The target is a transcription factor zinc-finger domain-containing protein from an unclassified Bradyrhizobium.

Target sequence: MFAEMRGRRNMANLKPISCPLCGAEAQDITVATFDGRTICCGFCGDYDVSGTVFEAGLLDRLDRRRRLDALERAKGSAPSGKRPMITSHDL

Starting nanobody, numbered sequentially: QVQLAESGGGLVQPGGSLRLSCSASGGISSKNDEGWYRQAPGKQRELVASITGFFKPSTNYADSVKGRFTISRDNVEKRVYLEMNNLKPEDTAVYYCNAWYGLKDYWGQGTQVTVSS

This is the structural model for those sequences.
Amino acid sequence: MFAEMRGRRNMANLKPISCPLCGAEAQDITVATFDGRTICCGFCGDYDVSGTVFEAGLLDRLDRRRRLDALERAKGSAPSGKRPMITSHDL
Amino acid sequence: QVQLAESGGGLVQPGGSLRLSCSASGGISSKNDEGWYRQAPGKQRELVASITGFFKPSTNYADSVKGRFTISRDNVEKRVYLEMNNLKPEDTAVYYCNAWYGLKDYWGQGTQVTVSS
């Protein structure tokens, strides 16, 4: 976990962001070709948010329990070895 | 270690005003889900007002306080406020601030608000 975060940070500019799931200080490590967001959070782990979910502010409208449920659903759908991605299906 | 502290409670006559303040320490960010709850004796704790969302935040109010109470946030000072106007005896309760940070709810110790002649 920690070594993977360091490796990714070596490839992209580190951009502070509030974690959209838990509010803690996190890093936006989104690569230029992705229209969503990739979040590196010490509490929630690394995850993607689809561009649709992020731009529409859909996570901001969920209560705390539903945000956590969305992450867990995305984890259940994630291919082995890949970050979970929160899409509208997970909300 | 995140700690929340309320201030600004007290005794006030009906129709009066109070401003509650909540300060946070221990590394909490300025962009949290935050809210004010209250609990009257013998009743369950109820939401009074909240600011939810980190990027497109919105405010929510209990029906009983709409138009009278205003929640606001000072991101520089890391304080959350509850302006309470036109107070009524039914607003008497212990008021608690709440923050959601790092997958946990944090609560203050509460401040008493009493509205009585």

All structures and binding outcomes here are computed predictions, with no experimental measurement behind them.

The first variant carries Pro57→Gly in the binder's CDR2, where the proline only grazes target Asp60. According to the prediction, the binder holds the target about as well as before, so the starting design remains the reference. Glycine makes no steady contact, and a few interactions elsewhere lapse, including the salt bridge from binder Asp33 to target Arg64. The proline's rigidity appears dispensable.

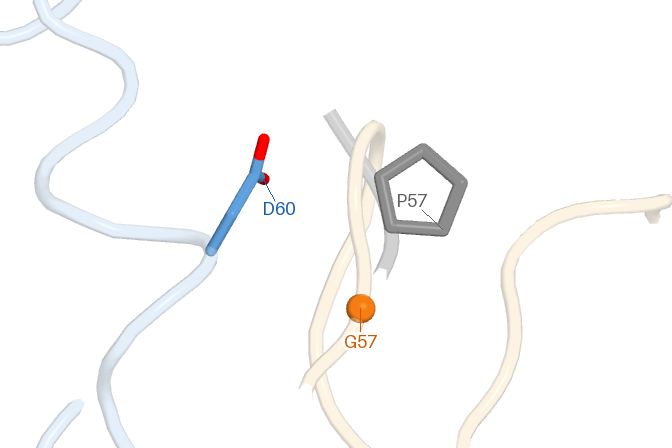
Pro57→Gly beside target Asp60, with the old side chain gray, the new one orange and target residues blue. Each close-up shows one of several predicted models, with close polar atoms joined by dashes; the text counts only contacts that most of the models share.

Lys31→Arg/Asp33→Asn/Trp100→Tyr spans CDR1 and CDR3. Lys31 rests against target Ser18, Asp33 forms salt bridges with target Arg64 and Arg67, and Trp100 contacts target Cys22, Arg64 and Leu68. The predicted outcome is a large loss of engagement, and the variant is dropped. No reliable pose emerges. Removing a negative charge that faces arginines is a plausible cause, though it is not tested alone.

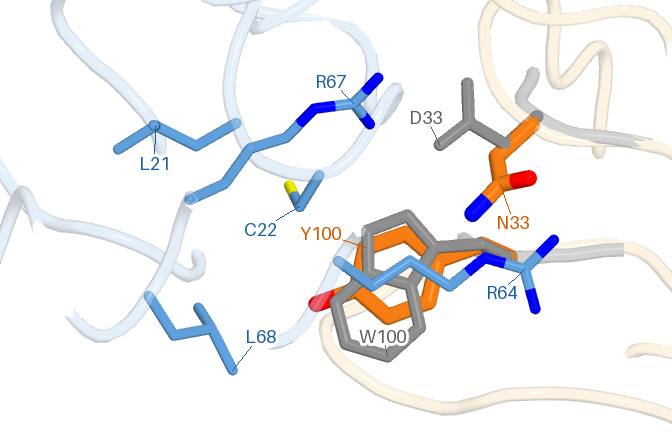
Trp100→Tyr/Asp33→Asn overlaid on the reference pose, near target Cys22, Arg64, Arg67 and Leu68.

Phe55→Ala/Lys56→Asp/Asp105→Gln alters CDR2 and CDR3. Phe55 lies against target Ile17, Pro20 and Phe54, Lys56 hydrogen-bonds to the backbone of target Glu55, and both bond through their backbones to target Asp60. Asp105 pairs with target Arg64. The modelled interface becomes much weaker, so the reference stands. The pose is uncertain, but lost hydrophobic surface, a neutralized salt bridge and a new acid near target acids could all contribute.

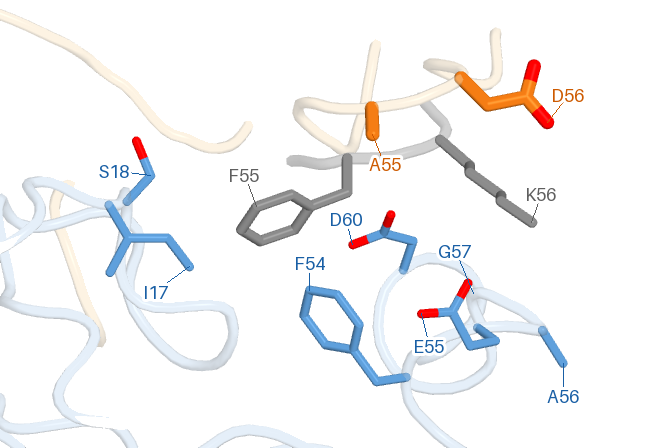
Phe55→Ala/Lys56→Asp overlaid on the reference pose, near target Ile17, Phe54, Glu55 and Asp60.

Phe55→Val/Asn98→Lys/Tyr101→Phe changes the same CDR2 phenylalanine along with Asn98, which hydrogen-bonds to target Arg64, and Tyr101, which covers target Gly23 and Ala24. In this binder, the combination reduces predicted binding and is discarded. The complex cannot be placed with confidence. A lysine facing an arginine may be repelled, although the mutations cannot be judged separately.

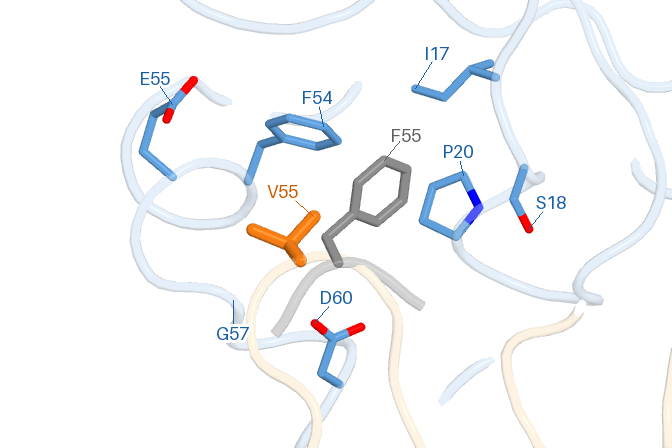
Phe55→Val near target Ile17, Pro20, Phe54 and Asp60.

Thr52→Asn replaces a CDR2 residue in marginal contact with target Asp60 and Arg67. With the reference as the baseline, predicted affinity stays about level, and the mutation is not kept. Asparagine merely brushes Asp60, so this polar swap seems to add little.

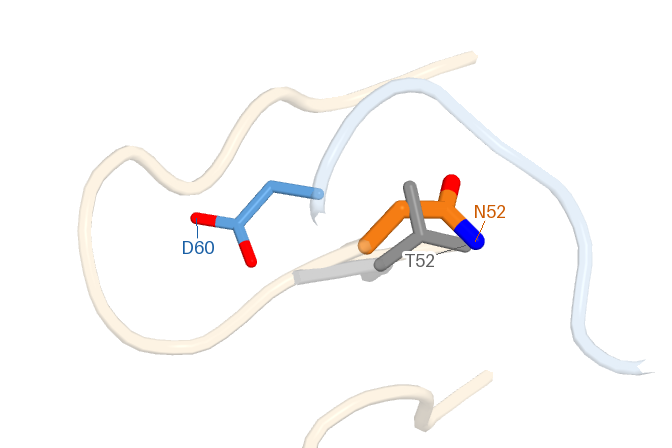
Thr52→Asn beside target Asp60.

Leu103→Phe changes a CDR3 residue nestled among target Cys22, Phe43, Cys44 and Leu68. Judged against the reference, it confers diminished predicted binding and is set aside. No dependable pose is found. Both residues are hydrophobic, which suggests that the rigid ring has the wrong shape for this patch.

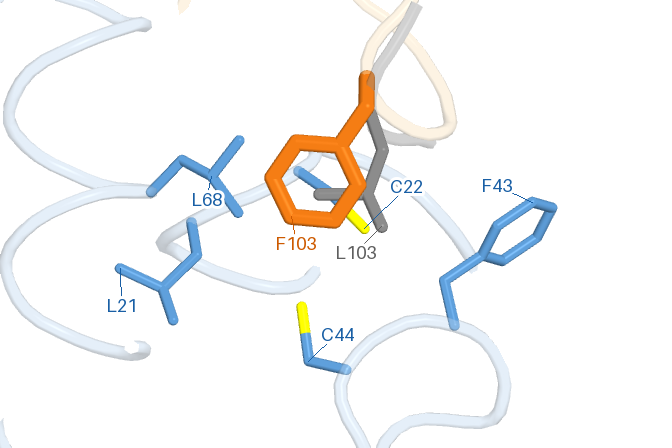
Leu103→Phe among target Cys22, Phe43, Cys44 and Leu68.

Phe55→Lys/Lys56→Tyr/Trp100→Phe revisits the CDR2 pair beside target Phe54, Glu55 and Asp60, and the tryptophan against target Cys22, Arg64 and Leu68. According to the prediction, the binder holds the target better, and this variant becomes the reference. Lys55 forms a salt bridge with target Glu55, Tyr56 lies against target Gly57, and both retain their backbone bonds to Asp60. Phe100 keeps Cys22 and Arg64 but gives up Leu68. The rearranged charge and rings may fit better, though no single mutation can be credited.

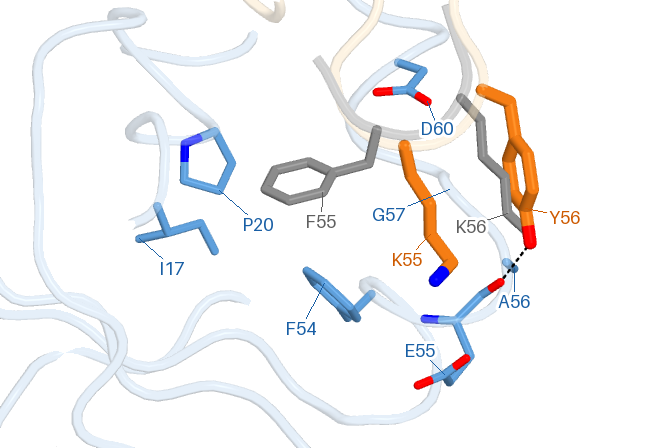
Phe55→Lys/Lys56→Tyr near target Phe54, Glu55, Gly57 and Asp60.

Tyr101→His alters the CDR3 ring that now touches target Gly23, Ala24 and Phe43. The computed outcome is essentially no change in engagement, and tyrosine stays. Histidine reaches only Ala24, suggesting that the larger ring's extra contacts matter little.

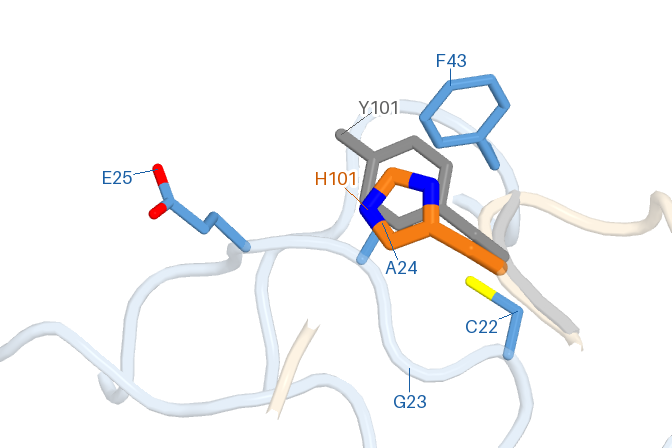
Tyr101→His near target Gly23, Ala24 and Phe43.

Lys55→Asn/Phe100→Asp/Asp105→Gln replaces the residues salt-bridged to target Glu55 and Arg64, plus the ring against target Cys22 and Arg64. The interface is predicted to become far weaker, and the reference is unchanged. The model settles on no convincing pose. Losing ion pairs while putting a charge on a hydrophobic contact could explain this.

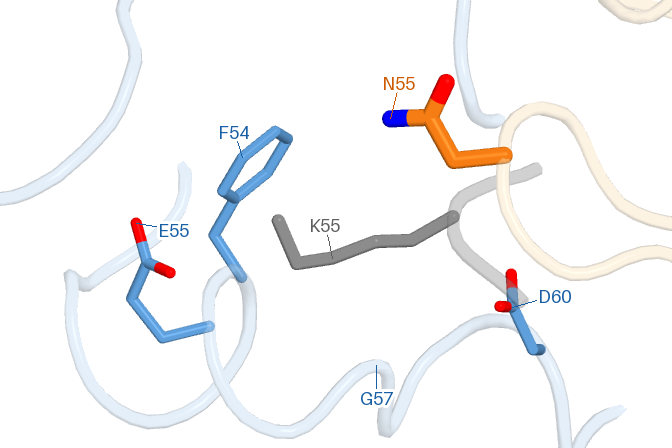
Lys55→Asn overlaid on the reference pose, near target Phe54, Glu55 and Asp60.

Phe54→Gly removes a binder CDR2 side chain that contacts target Ile17, Ser18, Pro20 and Phe54, at a position whose backbone bonds to target Asp60. In this binder, the mutation boosts predicted binding and gives a new reference. Glycine only skims Asp60, and binder Lys55 loses its salt bridge. However, binder Thr52 gains a hydrogen bond to the Asp60 backbone, Tyr56 reaches target Arg61, and Lys31 meets target Ser18. A smaller, more flexible residue may let the loop settle against the target's helix.

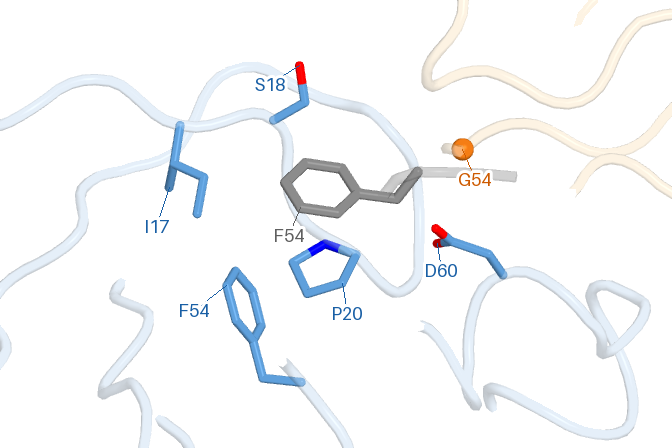
Binder Phe54→Gly near target Ile17, Ser18, Pro20, Phe54 and Asp60.

Thr52→Val/Ser58→His/Phe100→Leu changes that newly bonded threonine, a CDR2 serine just within reach of target Arg61, and the ring against target Cys22 and Arg64. Relative to the reference, predicted affinity falls sharply, and nothing is carried forward. The pose is unresolved. Valine lacks threonine's hydroxyl, but crowding by histidine or loss of the flat ring could matter too.

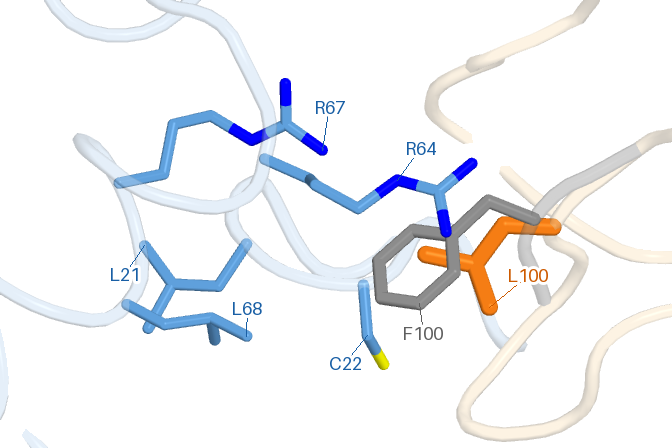
Phe100→Leu overlaid on the reference pose, near target Cys22, Arg64 and Leu68.

Lys31→Leu swaps the CDR1 residue resting on target Ser18. Judged against the reference, it confers weaker predicted binding, so lysine stays. Leucine makes only glancing contact with target Gly23. Binder Asp33 and Asn98 gain hydrogen bonds to target Arg64, but Asn32 loses its bond to target Gly23 and Tyr56 leaves target Arg61. The site probably prefers a long, positively charged side chain.

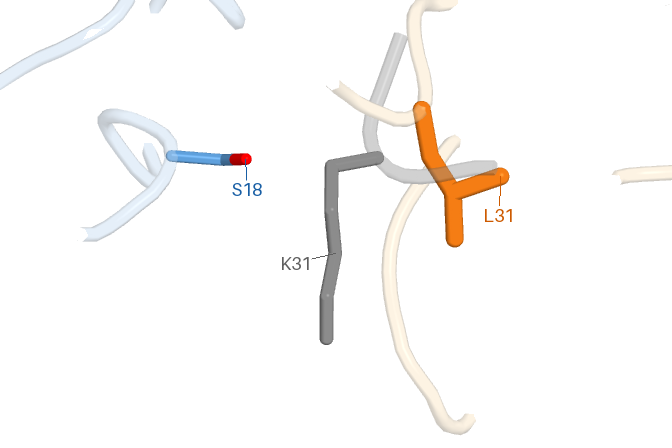
Lys31→Leu beside target Ser18.

Gly102→Arg adds a side chain where CDR3 makes a backbone-to-backbone hydrogen bond with target Cys22. According to the prediction, the binder becomes much worse at holding the target, and glycine is retained. Arginine keeps that bond, touches target Ala24 and Phe43, and forms a salt bridge with target Glu25, while binder Asn32 and Tyr56 lose contacts. These changes do not readily explain so large a drop; the loop may need a backbone shape that favors glycine.

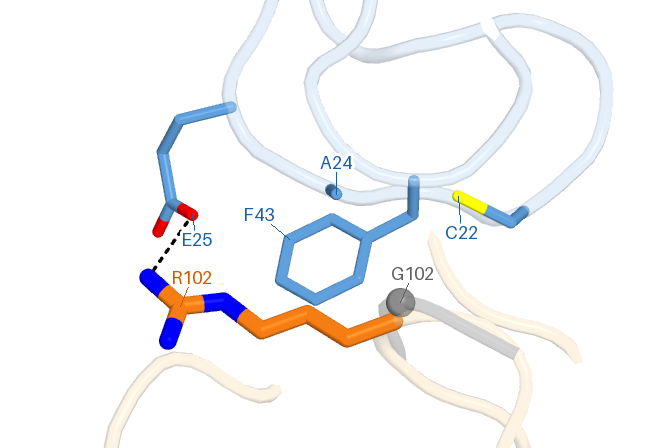
Gly102→Arg near target Cys22, Ala24, Glu25 and Phe43.

Asp105→Glu lengthens the CDR3 acid paired with target Arg64. The predicted outcome is a large loss of engagement, and the variant is rejected. The binder adopts a different pose in which glutamate has no steady target contact. Since the charge is unchanged, the salt bridge seems to depend on aspartate's shorter reach.

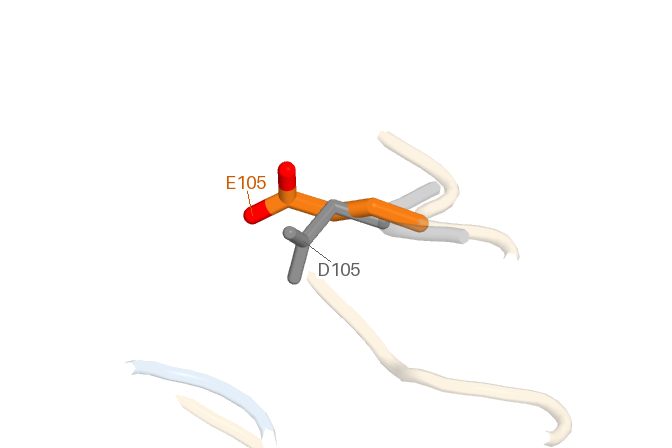
Asp105→Glu with the reference overlaid on the variant's pose, and no target residue close enough to draw.

Leu103→Ile moves the branch point of the side chain among target Cys22, Phe43, Cys44 and Leu68. The modelled interface becomes much weaker, so leucine remains. No trustworthy pose results. Together with the phenylalanine result, this suggests that the patch selects for shape as well as hydrophobicity.

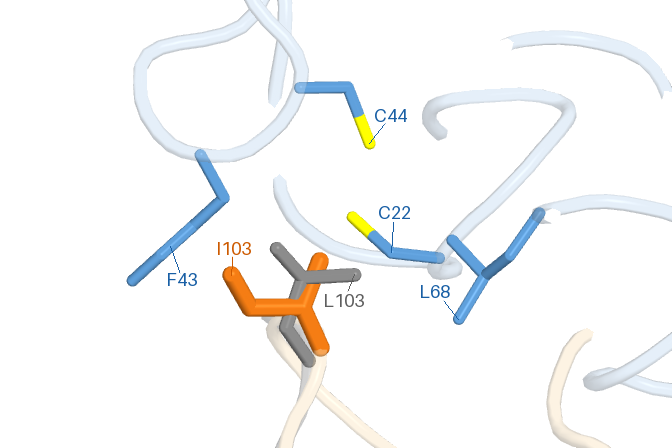
Leu103→Ile among target Cys22, Phe43, Cys44 and Leu68.

Lys31→Arg, now on its own, replaces the lysine against target Ser18. In this binder, it does not appreciably alter predicted binding, and the reference stands. Arginine preserves the Ser18 contact, consistent with a preference for long, basic residues.

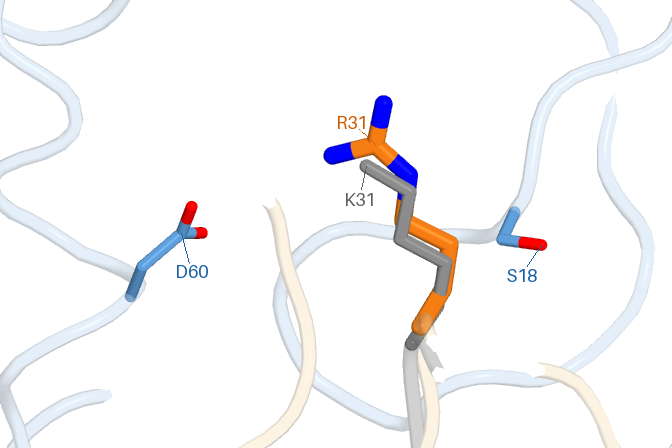
Lys31→Arg near target Ser18 and Asp60.

Gly102→Ala/Leu103→Tyr/Asp105→Thr changes the CDR3 residues that bond to target Cys22, occupy the patch around target Phe43, and pair with target Arg64. Against the reference, predicted affinity drops steeply, and the variant is discarded. Its placement is uncertain. Each position has already proved sensitive on its own, so any of them could be responsible.

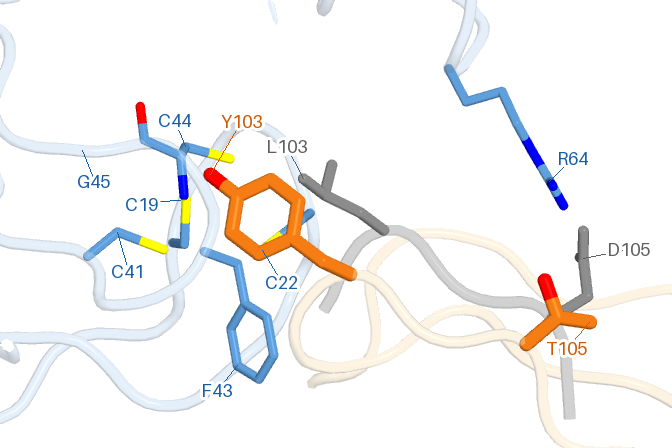
Leu103→Tyr/Asp105→Thr overlaid on the reference pose, near target Cys22, Phe43, Cys44 and Arg64.

Lys31→Ile/Lys55→Trp/Tyr56→Phe replaces residues that respectively touch target Ser18, bond through the backbone to target Asp60, and lie against target Gly57 and Arg61. Judged against the reference, it confers greatly diminished predicted binding and is not kept. Trp55 spreads across target Pro20, Arg37, Ile39, Val49, Phe54 and Leu59. Yet Ile31 leaves Ser18, Phe56 leaves Arg61, and binder Thr52 loses its bond to Asp60. The added bulk may displace CDR2, although the hydrophobic residue at position 31 is also suspect.

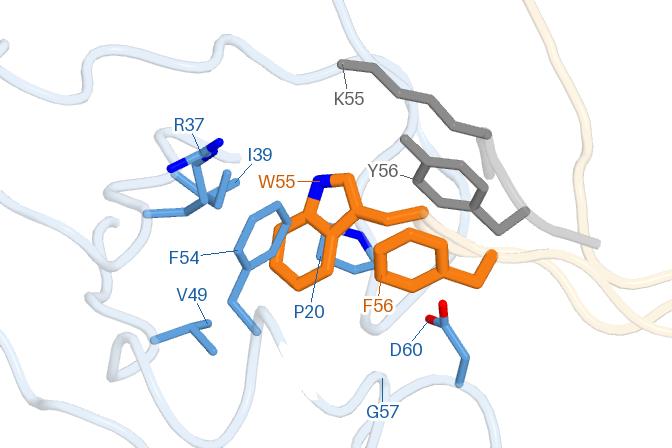
Lys55→Trp/Tyr56→Phe with the reference overlaid on the variant's pose, near target Pro20, Ile39, Phe54 and Asp60.

Ser58→Ala removes the hydroxyl from the CDR2 residue at the edge of target Arg61. According to the prediction, the binder holds the target better, and the variant becomes the reference. Alanine sits against Arg61, and binder Tyr56 gains contact with target Ala56. A small nonpolar group probably suits the hydrocarbon stretch of the arginine side chain.

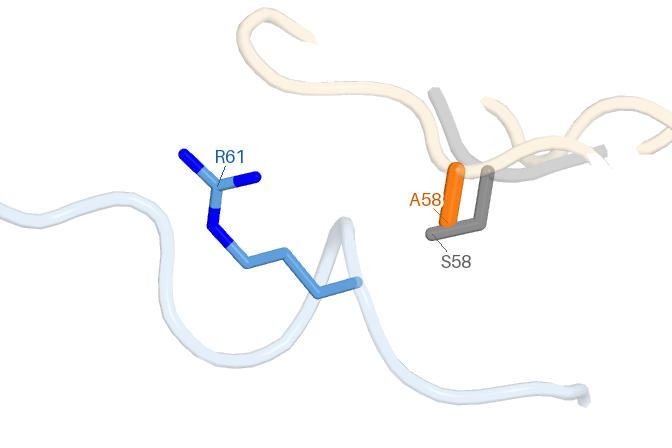
Ser58→Ala beside target Arg61.

This variant, carrying Phe54→Gly/Phe55→Lys/Lys56→Tyr/Ser58→Ala/Trp100→Phe, is the best overall. It has a confidently modelled interface and is predicted to bind far better than the starting design.

Final sequence: QVQLAESGGGLVQPGGSLRLSCSASGGISSKNDEGWYRQAPGKQRELVASITGGKYPATNYADSVKGRFTISRDNVEKRVYLEMNNLKPEDTAVYYCNAFYGLKDYWGQGTQVTVSS

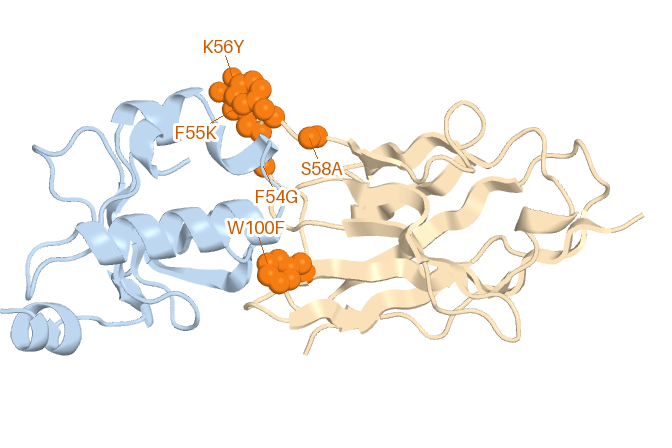
The final complex, with the target pale blue, the binder pale orange and side chains that differ from the start as orange spheres.

For this target, the predictions favor a precisely shaped CDR3: Gly102 bonded to the backbone of target Cys22, Leu103 among target Cys22, Phe43, Cys44 and Leu68, and Asp105 paired with target Arg64. Phe100 rests against Cys22 and Arg64, while position 101 accepts tyrosine or histidine. In CDR1, they favor lysine or arginine at position 31 beside target Ser18, with Asn32 bonded to target Gly23 and Asp33 paired with target Arg67. In CDR2, they favor small residues at positions 54 and 58, hydrogen bonds from Thr52, Lys55 and Tyr56 to target Asp60, and Tyr56 and Ala58 against target Arg61.

The predictions disfavor an aliphatic residue at binder position 31, bulk at 102, and even conservative replacements at 103 and 105. Extra contacts from a large side chain are no guarantee of improvement, and keeping the existing fit of the loops appears to matter more.